The starting design is a 68-residue helical minibinder modeled against a diguanylate cyclase domain-containing protein from Clostridioides difficile.

Target sequence: MDSETGLRNLKIFYNDVNMEISKSIRHNTDFSLMIVKLPYYGNLQTIFGENKTNKIVKYIGSNIIECTRNEDIIYSLQKDMIGILMPNTSLEGSKVVKDRIKKRIKELNLDLNNRGKYVNIDVKIAFLQYKSSFGDSINFKNIVEEELQYDV

Starting design: SFEAEAREALTIFRNVAKDLGYDKKPRPISRDELLDLLESFIEVAPDEAEKERRRRIAAVVFEEIMNE

Every structure here is computed, and every verdict on binding is a prediction drawn from the modeled interface, not a measurement.

On the binder's first helix, I12, F13 and V16 gather around target I47, while D19 rests on target Y40. Binder L20 and the loop residue Y22 meet target V119. On the second helix, L37, S40, F41 and V44 cover the target stretch from T46 to G49, and D36 and E39 form salt bridges with target K117 and R115, respectively.

Each variant changes binder residues in the template, meaning the best design so far, and is compared with it.

## A loop lysine and position 32

Does K24→M/D32→E increase predicted binding, decrease it or leave it unchanged?

It decreases it greatly. In the template, binder K24 lies near the like charge of target K106, and D32 grazes target K117. Removing a repulsion sounds helpful, yet the variant cannot be placed reliably on the target. These contacts do not explain the loss.

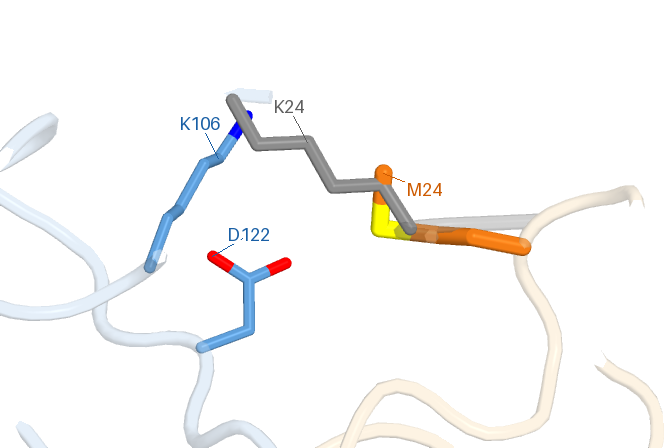
K24→M near target K106 and D122, with the old side chain in gray, the new one in orange and target residues in blue. Dashes in these pictures mark polar contacts in a single prediction; some don't hold up in repeat predictions, and the text doesn't count them.

## Aromatics at 22 and 40

How does Y22→F/S40→Y stack up against the template?

It falls far behind in predicted binding, with no dependable pose. Binder Y22 originally lies against target V119, while S40 touches target F48 and hydrogen-bonds to the I47 backbone. Tyrosine may be too bulky for the serine's place, though the two changes are not separated.

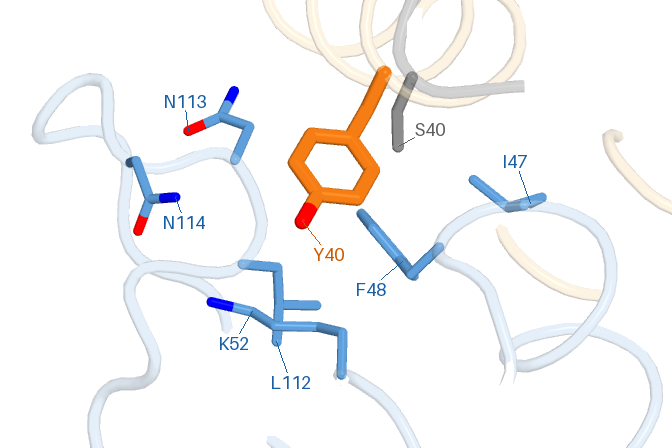
S40→Y with target I47, F48, K52, L112, N113 and N114.

## A serine and a charge reversal

Imagine the template with only G21→S/E39→R changed. How would its affinity compare?

Predicted affinity is higher, and this variant becomes the template. Binder position 21 only brushes target N120, before and after. R39 trades a salt bridge with target R115 for a like-charge approach, and binder D36 loses a backbone hydrogen bond to target N113. Both look unfavorable, so the contacts leave the gain unexplained.

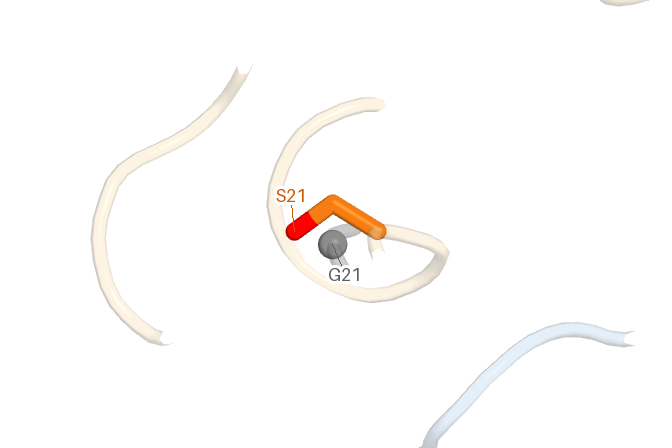
G21→S, with no target residue near enough to draw.

## Hydrophobic swaps at 16 and 41

Does V16→I/F41→M lose affinity?

Yes, the predicted loss is large, and no reliable pose emerges. In the template, binder V16 meets target N43 and I47, while F41 rests on target T46 and shares a backbone hydrogen bond with I47. Both replacements remain hydrophobic, which suggests that shape matters where the two helices flank this ridge.

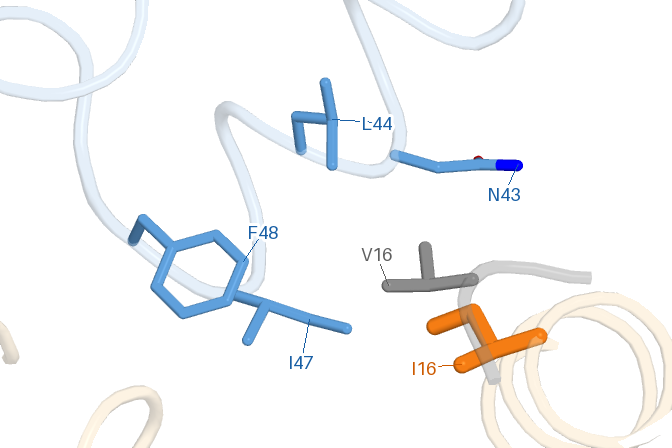
V16→I laid onto the earlier pose, with target N43, L44, I47 and F48.

## Positions 12 and 22

Is predicted binding increased, decreased or unchanged by I12→L/Y22→N?

It is decreased. Binder L12 keeps the isoleucine's contacts with target N43 and I47 and adds T46. In the loop, Y22 lies against target N120, whereas N22 only skims N109 and N120. Losing the ring's packing may outweigh the added contact, but either change could be responsible.

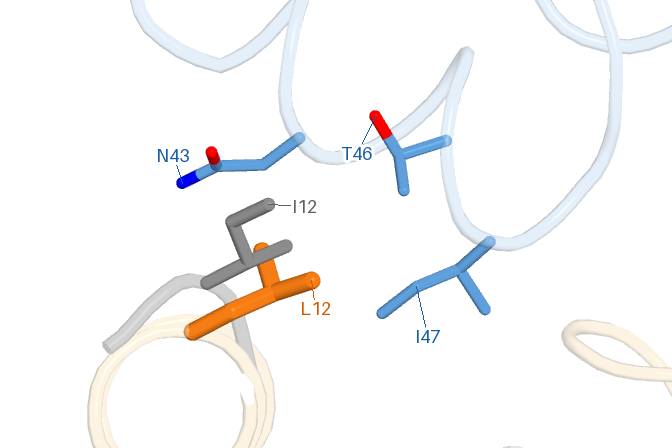
I12→L with target N43, T46 and I47.

## Tyrosine at 21

Where does S21→Y stand against the template?

It comes out ahead in predicted binding and is carried forward. At the end of the first helix, serine hardly reaches target N120, while tyrosine settles against target V119. A broad ring covering a nonpolar side chain plausibly explains the gain. The second helix also adjusts: binder D36 gains a backbone hydrogen bond to target R115 and contact with K117, and binder R39 now leans on R115.

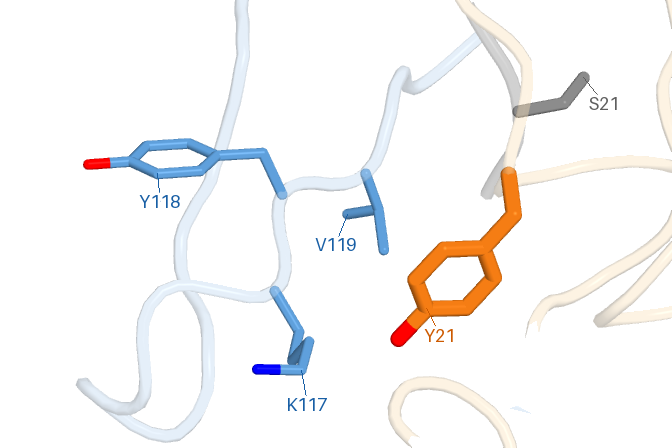
S21→Y with target K117, Y118 and V119.

## Moving an aspartate

Suppose the binder differs from the template only by D19→V/S40→D. How does its affinity compare?

It is predicted to be higher, and both changes join the template. Binder V19 keeps the contact with target Y40, adds P39 and makes a backbone-to-backbone hydrogen bond with target D122. Valine probably suits those rings, and that acidic neighbor, better than aspartate does.

Binder D40 gives up the serine's hydrogen bond and packing with target I47 and lies against F48. Elsewhere, binder N15 gains a hydrogen bond to target N43, L20 reaches target F48 and D36 forms a salt bridge with target K117, while V44 leaves target G49. Neither change can take sole credit.

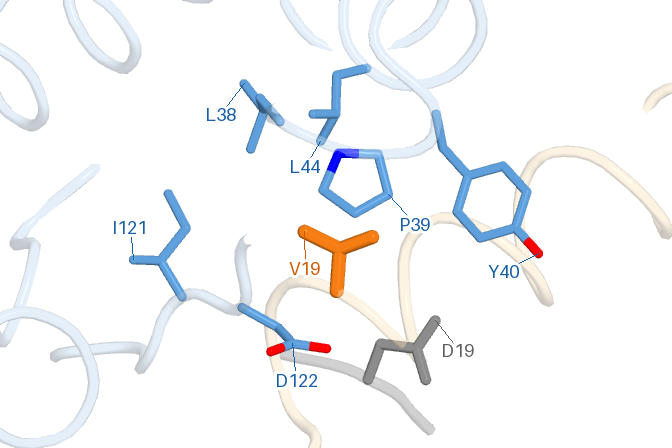
D19→V with target L38, P39, Y40, L44, I121 and D122.

## Glycine at 21

Does Y21→G cost the binder affinity?

Yes, a great deal is predicted to be lost. The ring's contact with target V119 disappears, leaving glycine just grazing target N120. Binder D40 picks up target I47 and a hydrogen bond to N113, and V44 regains target G49, but these do not compensate. This single change supports the inference that the tyrosine's packing matters.

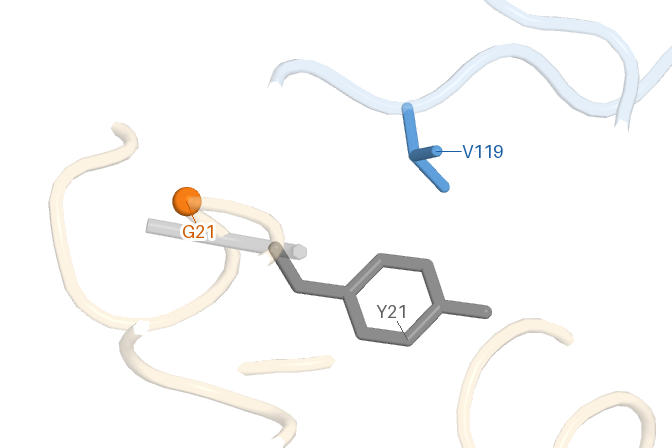
Y21→G with target V119.

## Positions 15 and 21

Does N15→L/Y21→G raise predicted binding, lower it or leave it alone?

It lowers it sharply, and the binder's placement becomes uncertain. Binder N15 normally touches target Y40 and hydrogen-bonds to N43, a bond that leucine's side chain cannot make. Since removing Y21 from target V119 is already very costly, the effect of leucine itself is unknown.

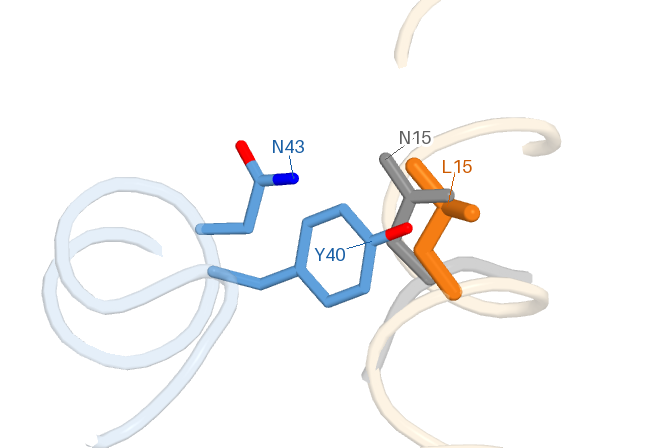
N15→L with target Y40 and N43.

## Isoleucine at 17

How does A17→I measure up to the template?

It trails in predicted binding. Neither residue at this first-helix position makes steady contact with the target, yet the binder adopts a different pose. The larger, branched side chain may disturb the binder's own packing, though the interface contacts cannot establish that.

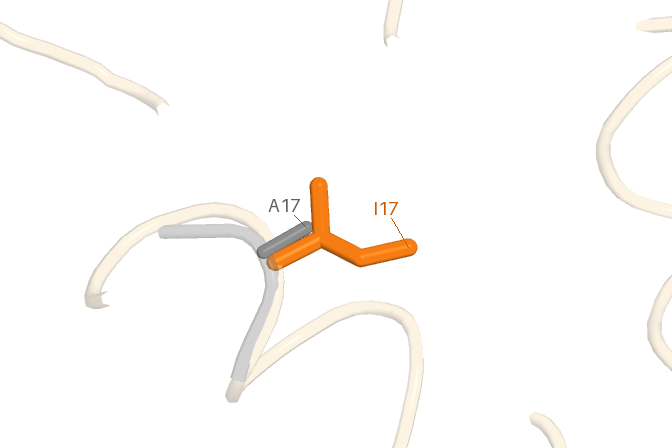
A17→I, with the old binder laid onto the new pose and no target residue near enough to draw.

## Polar residues at 37 and 39

Picture the template carrying L37→E/R39→N. How would its affinity compare?

Expected affinity is much lower, with no trustworthy pose. In the template, binder L37 covers target I47 and F48, and R39 lies along target R115. Burying a glutamate against two hydrophobic residues is a likely penalty, although losing the arginine's contact may contribute.

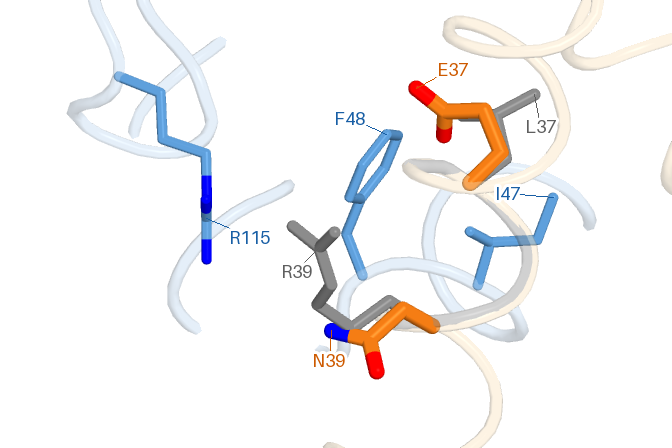
L37→E/R39→N laid onto the earlier pose, with target I47, F48 and R115.

## Leucine at 19

Does V19→L give up affinity?

Yes, predicted affinity drops steeply. Binder V19 sits against target P39 and Y40, with its backbone bonded to D122. With leucine the pose changes, and the side chain meets target I56, Y59 and I121 instead. The original site seems to favor the shorter of these two hydrophobic residues.

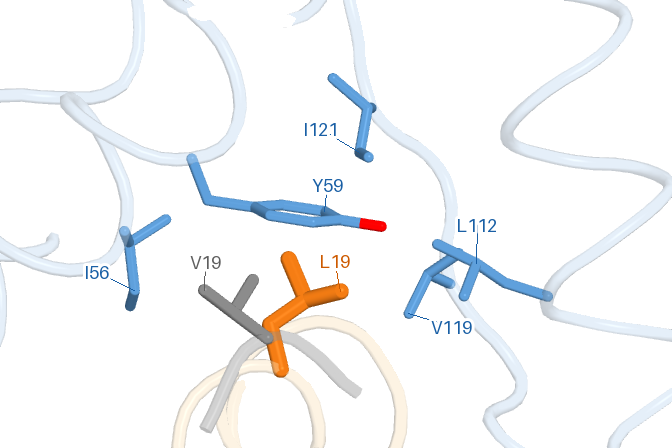
V19→L, with the old binder laid onto the new pose, beside target I56, Y59, L112, V119 and I121.

## Two phenylalanines

Is modeled binding stronger, weaker or unchanged with F13→I/F41→Y?

It is much weaker, and the variant finds no convincing placement. Both binder phenylalanines touch target I47 in the template, and F41 also covers T46 and bonds to the I47 backbone. Removing one ring or adding a hydroxyl to the other could spoil this fit.

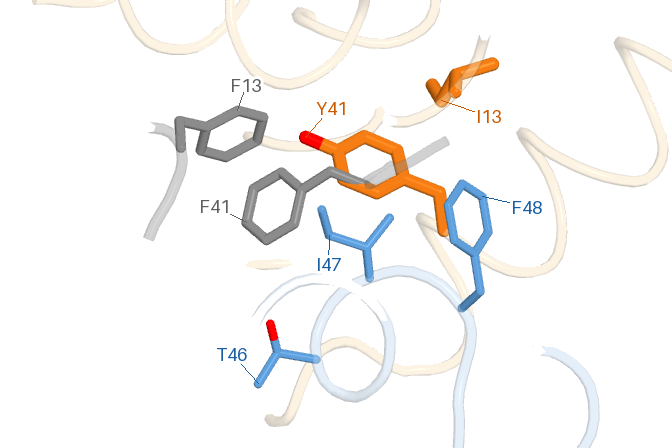
F13→I/F41→Y with target T46, I47 and F48.

## A loop lysine and position 35

How does K24→M/L35→E fare against the template?

It is far behind in predicted binding and lacks a reliable pose. Neither binder K24 nor L35 steadily touches the target in the template, so direct contacts offer no explanation. Both variants containing K24→M do badly, which casts suspicion on that change without isolating it.

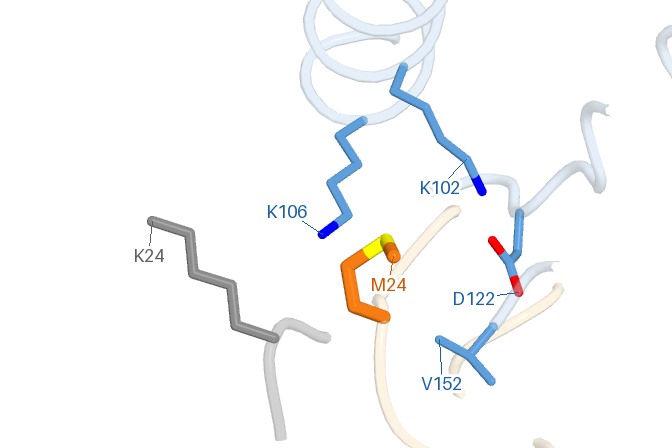
K24→M laid onto the earlier pose, with target K102, K106, D122 and V152.

## Positions 13 and 37

If F13→Y/L37→M is the only difference from the template, how does affinity compare?

Computed affinity is much lower. Binder Y13 still meets target I47, but M37 keeps only F48 from the leucine's I47 and F48 pair. New contacts from binder K18 to target Y40 and from V44 to target G49 do not rescue it. Thinner or more polar coverage of I47 is a plausible cause.

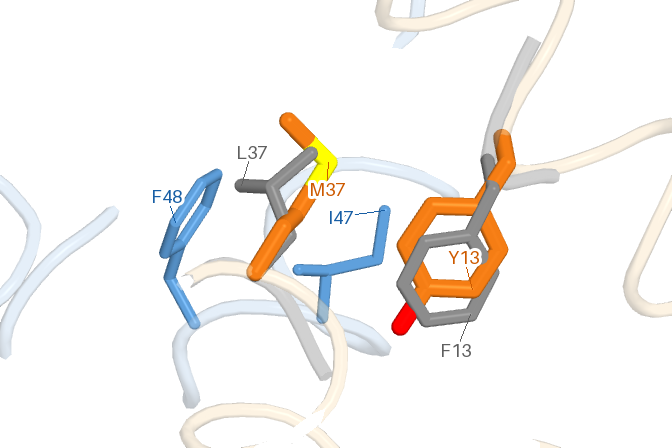
F13→Y/L37→M with target I47 and F48.

## Positions 22 and 44

Is affinity lost with Y22→I/V44→N?

Yes, predicted affinity falls. Binder Y22 has no steady target contact in this template, and I22 barely reaches target D122. N44 retains the valine's contact with target F48 and adds a hydrogen bond to the T46 backbone. That bond may not repay the cost of taking an amide out of water, though the loop change could also matter.

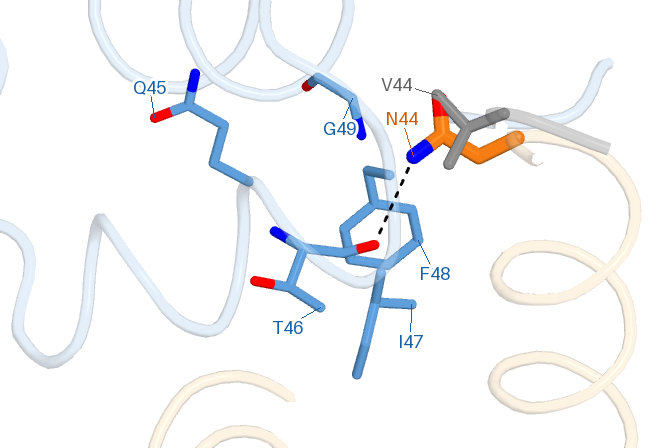
V44→N with target Q45, T46, I47, F48 and G49.

## Larger side chains at 41 and 44

Does F41→W/V44→L increase predicted binding, decrease it or leave it unchanged?

It leaves it about the same, and the template is kept. Binder W41 still covers target T46 and I47 but lacks the backbone hydrogen bond to I47. L44 keeps target F48 and adds G49. This edge appears to have room for the larger pair, perhaps with a gain offsetting a loss.

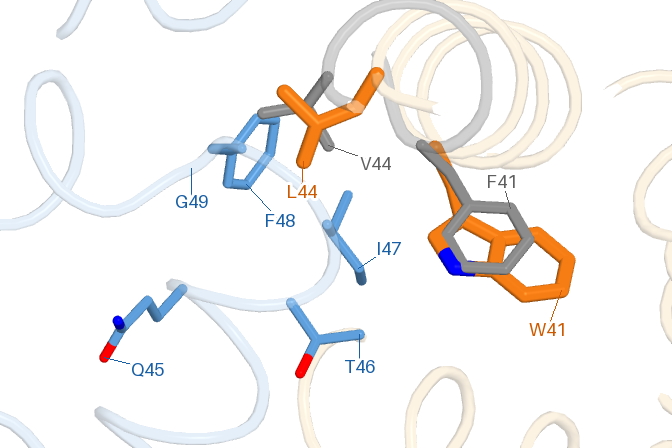
F41→W/V44→L with target Q45, T46, I47, F48 and G49.

## The first and third helices

Where does I12→L/R54→Y land relative to the template?

It lands far behind in predicted binding. Binder L12 keeps target N43 but exchanges I47 for T46, and binder F41 loses its own contact with T46. On the third helix, R54 skims target T46, while Y54 makes no steady contact. Disturbed packing along this ridge may be the cause, but I12→L is never tested alone.

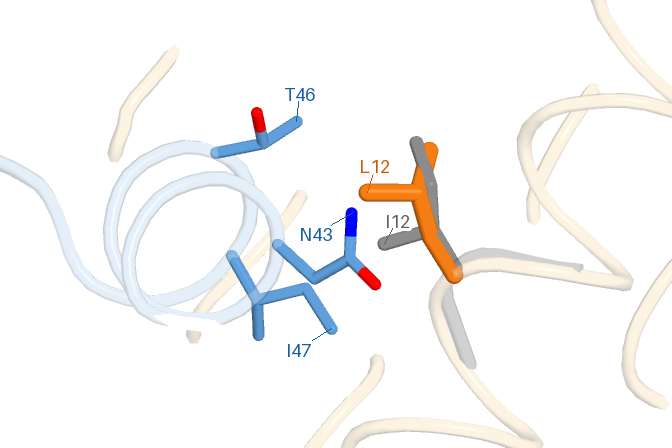
I12→L with target N43, T46 and I47.

## Positions 16 and 37

Imagine the template altered only by V16→N/L37→M. How would its affinity compare?

It is predicted to be far lower, with no dependable pose. In the template, binder V16 nestles among target N43, L44 and I47, and L37 spans target I47 and F48. Asparagine probably suits that largely nonpolar site poorly, although L37→M also appears in another large loss.

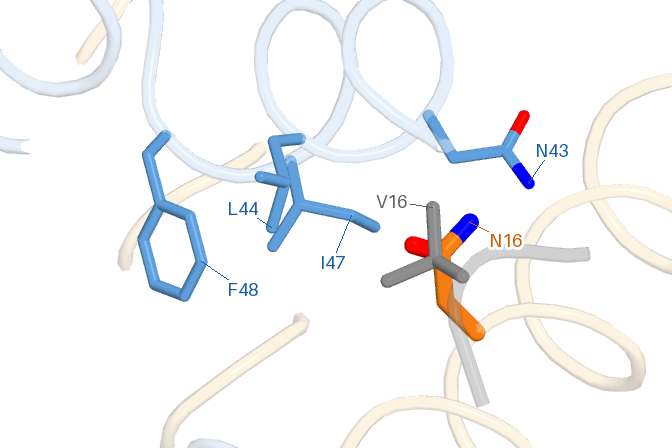
V16→N with target N43, L44, I47 and F48.

## The resulting design

The best design carries D19→V/G21→Y/E39→R/S40→D relative to the start. Its predicted binding is far better, and its interface is modeled with confidence.

Final design: SFEAEAREALTIFRNVAKVLYYDKKPRPISRDELLDLLRDFIEVAPDEAEKERRRRIAAVVFEEIMNE

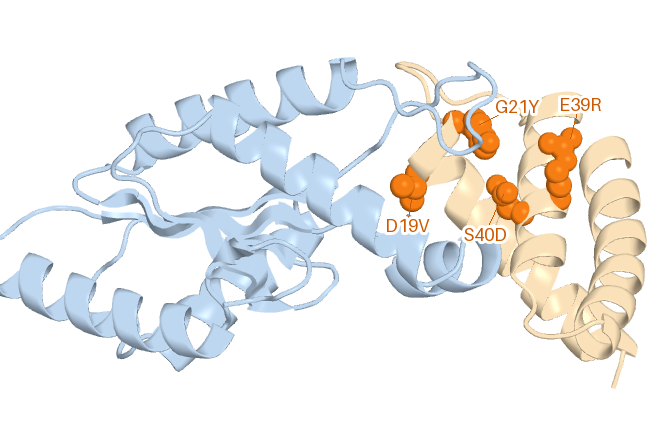
The final complex, with the target in pale blue, the binder in pale orange and side chains that differ from the start as orange spheres.

The predictions favor a close hydrophobic fit around target I47 and F48, supplied by binder I12, F13, V16 and L20 on the first helix and L37, F41 and V44 on the second. Tryptophan at 41 with leucine at 44 is tolerated. The clearest individual preferences are for tyrosine at binder position 21, against target V119, and for valine over leucine at 19, against target P39 and Y40.

Around this core, the favored design keeps a polar rim, with binder N15 hydrogen-bonded to target N43 and D36 paired with target K117. Binder R39 and D40 each arrive alongside another change, so their own value is uncertain.

The predictions argue against shrinking binder position 21, lengthening 19 or placing isoleucine at 17. Less directly, paired changes warn against polar residues at 16, 37 and 44, a bulky ring at 40, and replacing I12, F13 or K24. Even where a change preserves hydrophobicity or lies away from the target, the modeled interface often favors the side chain already there.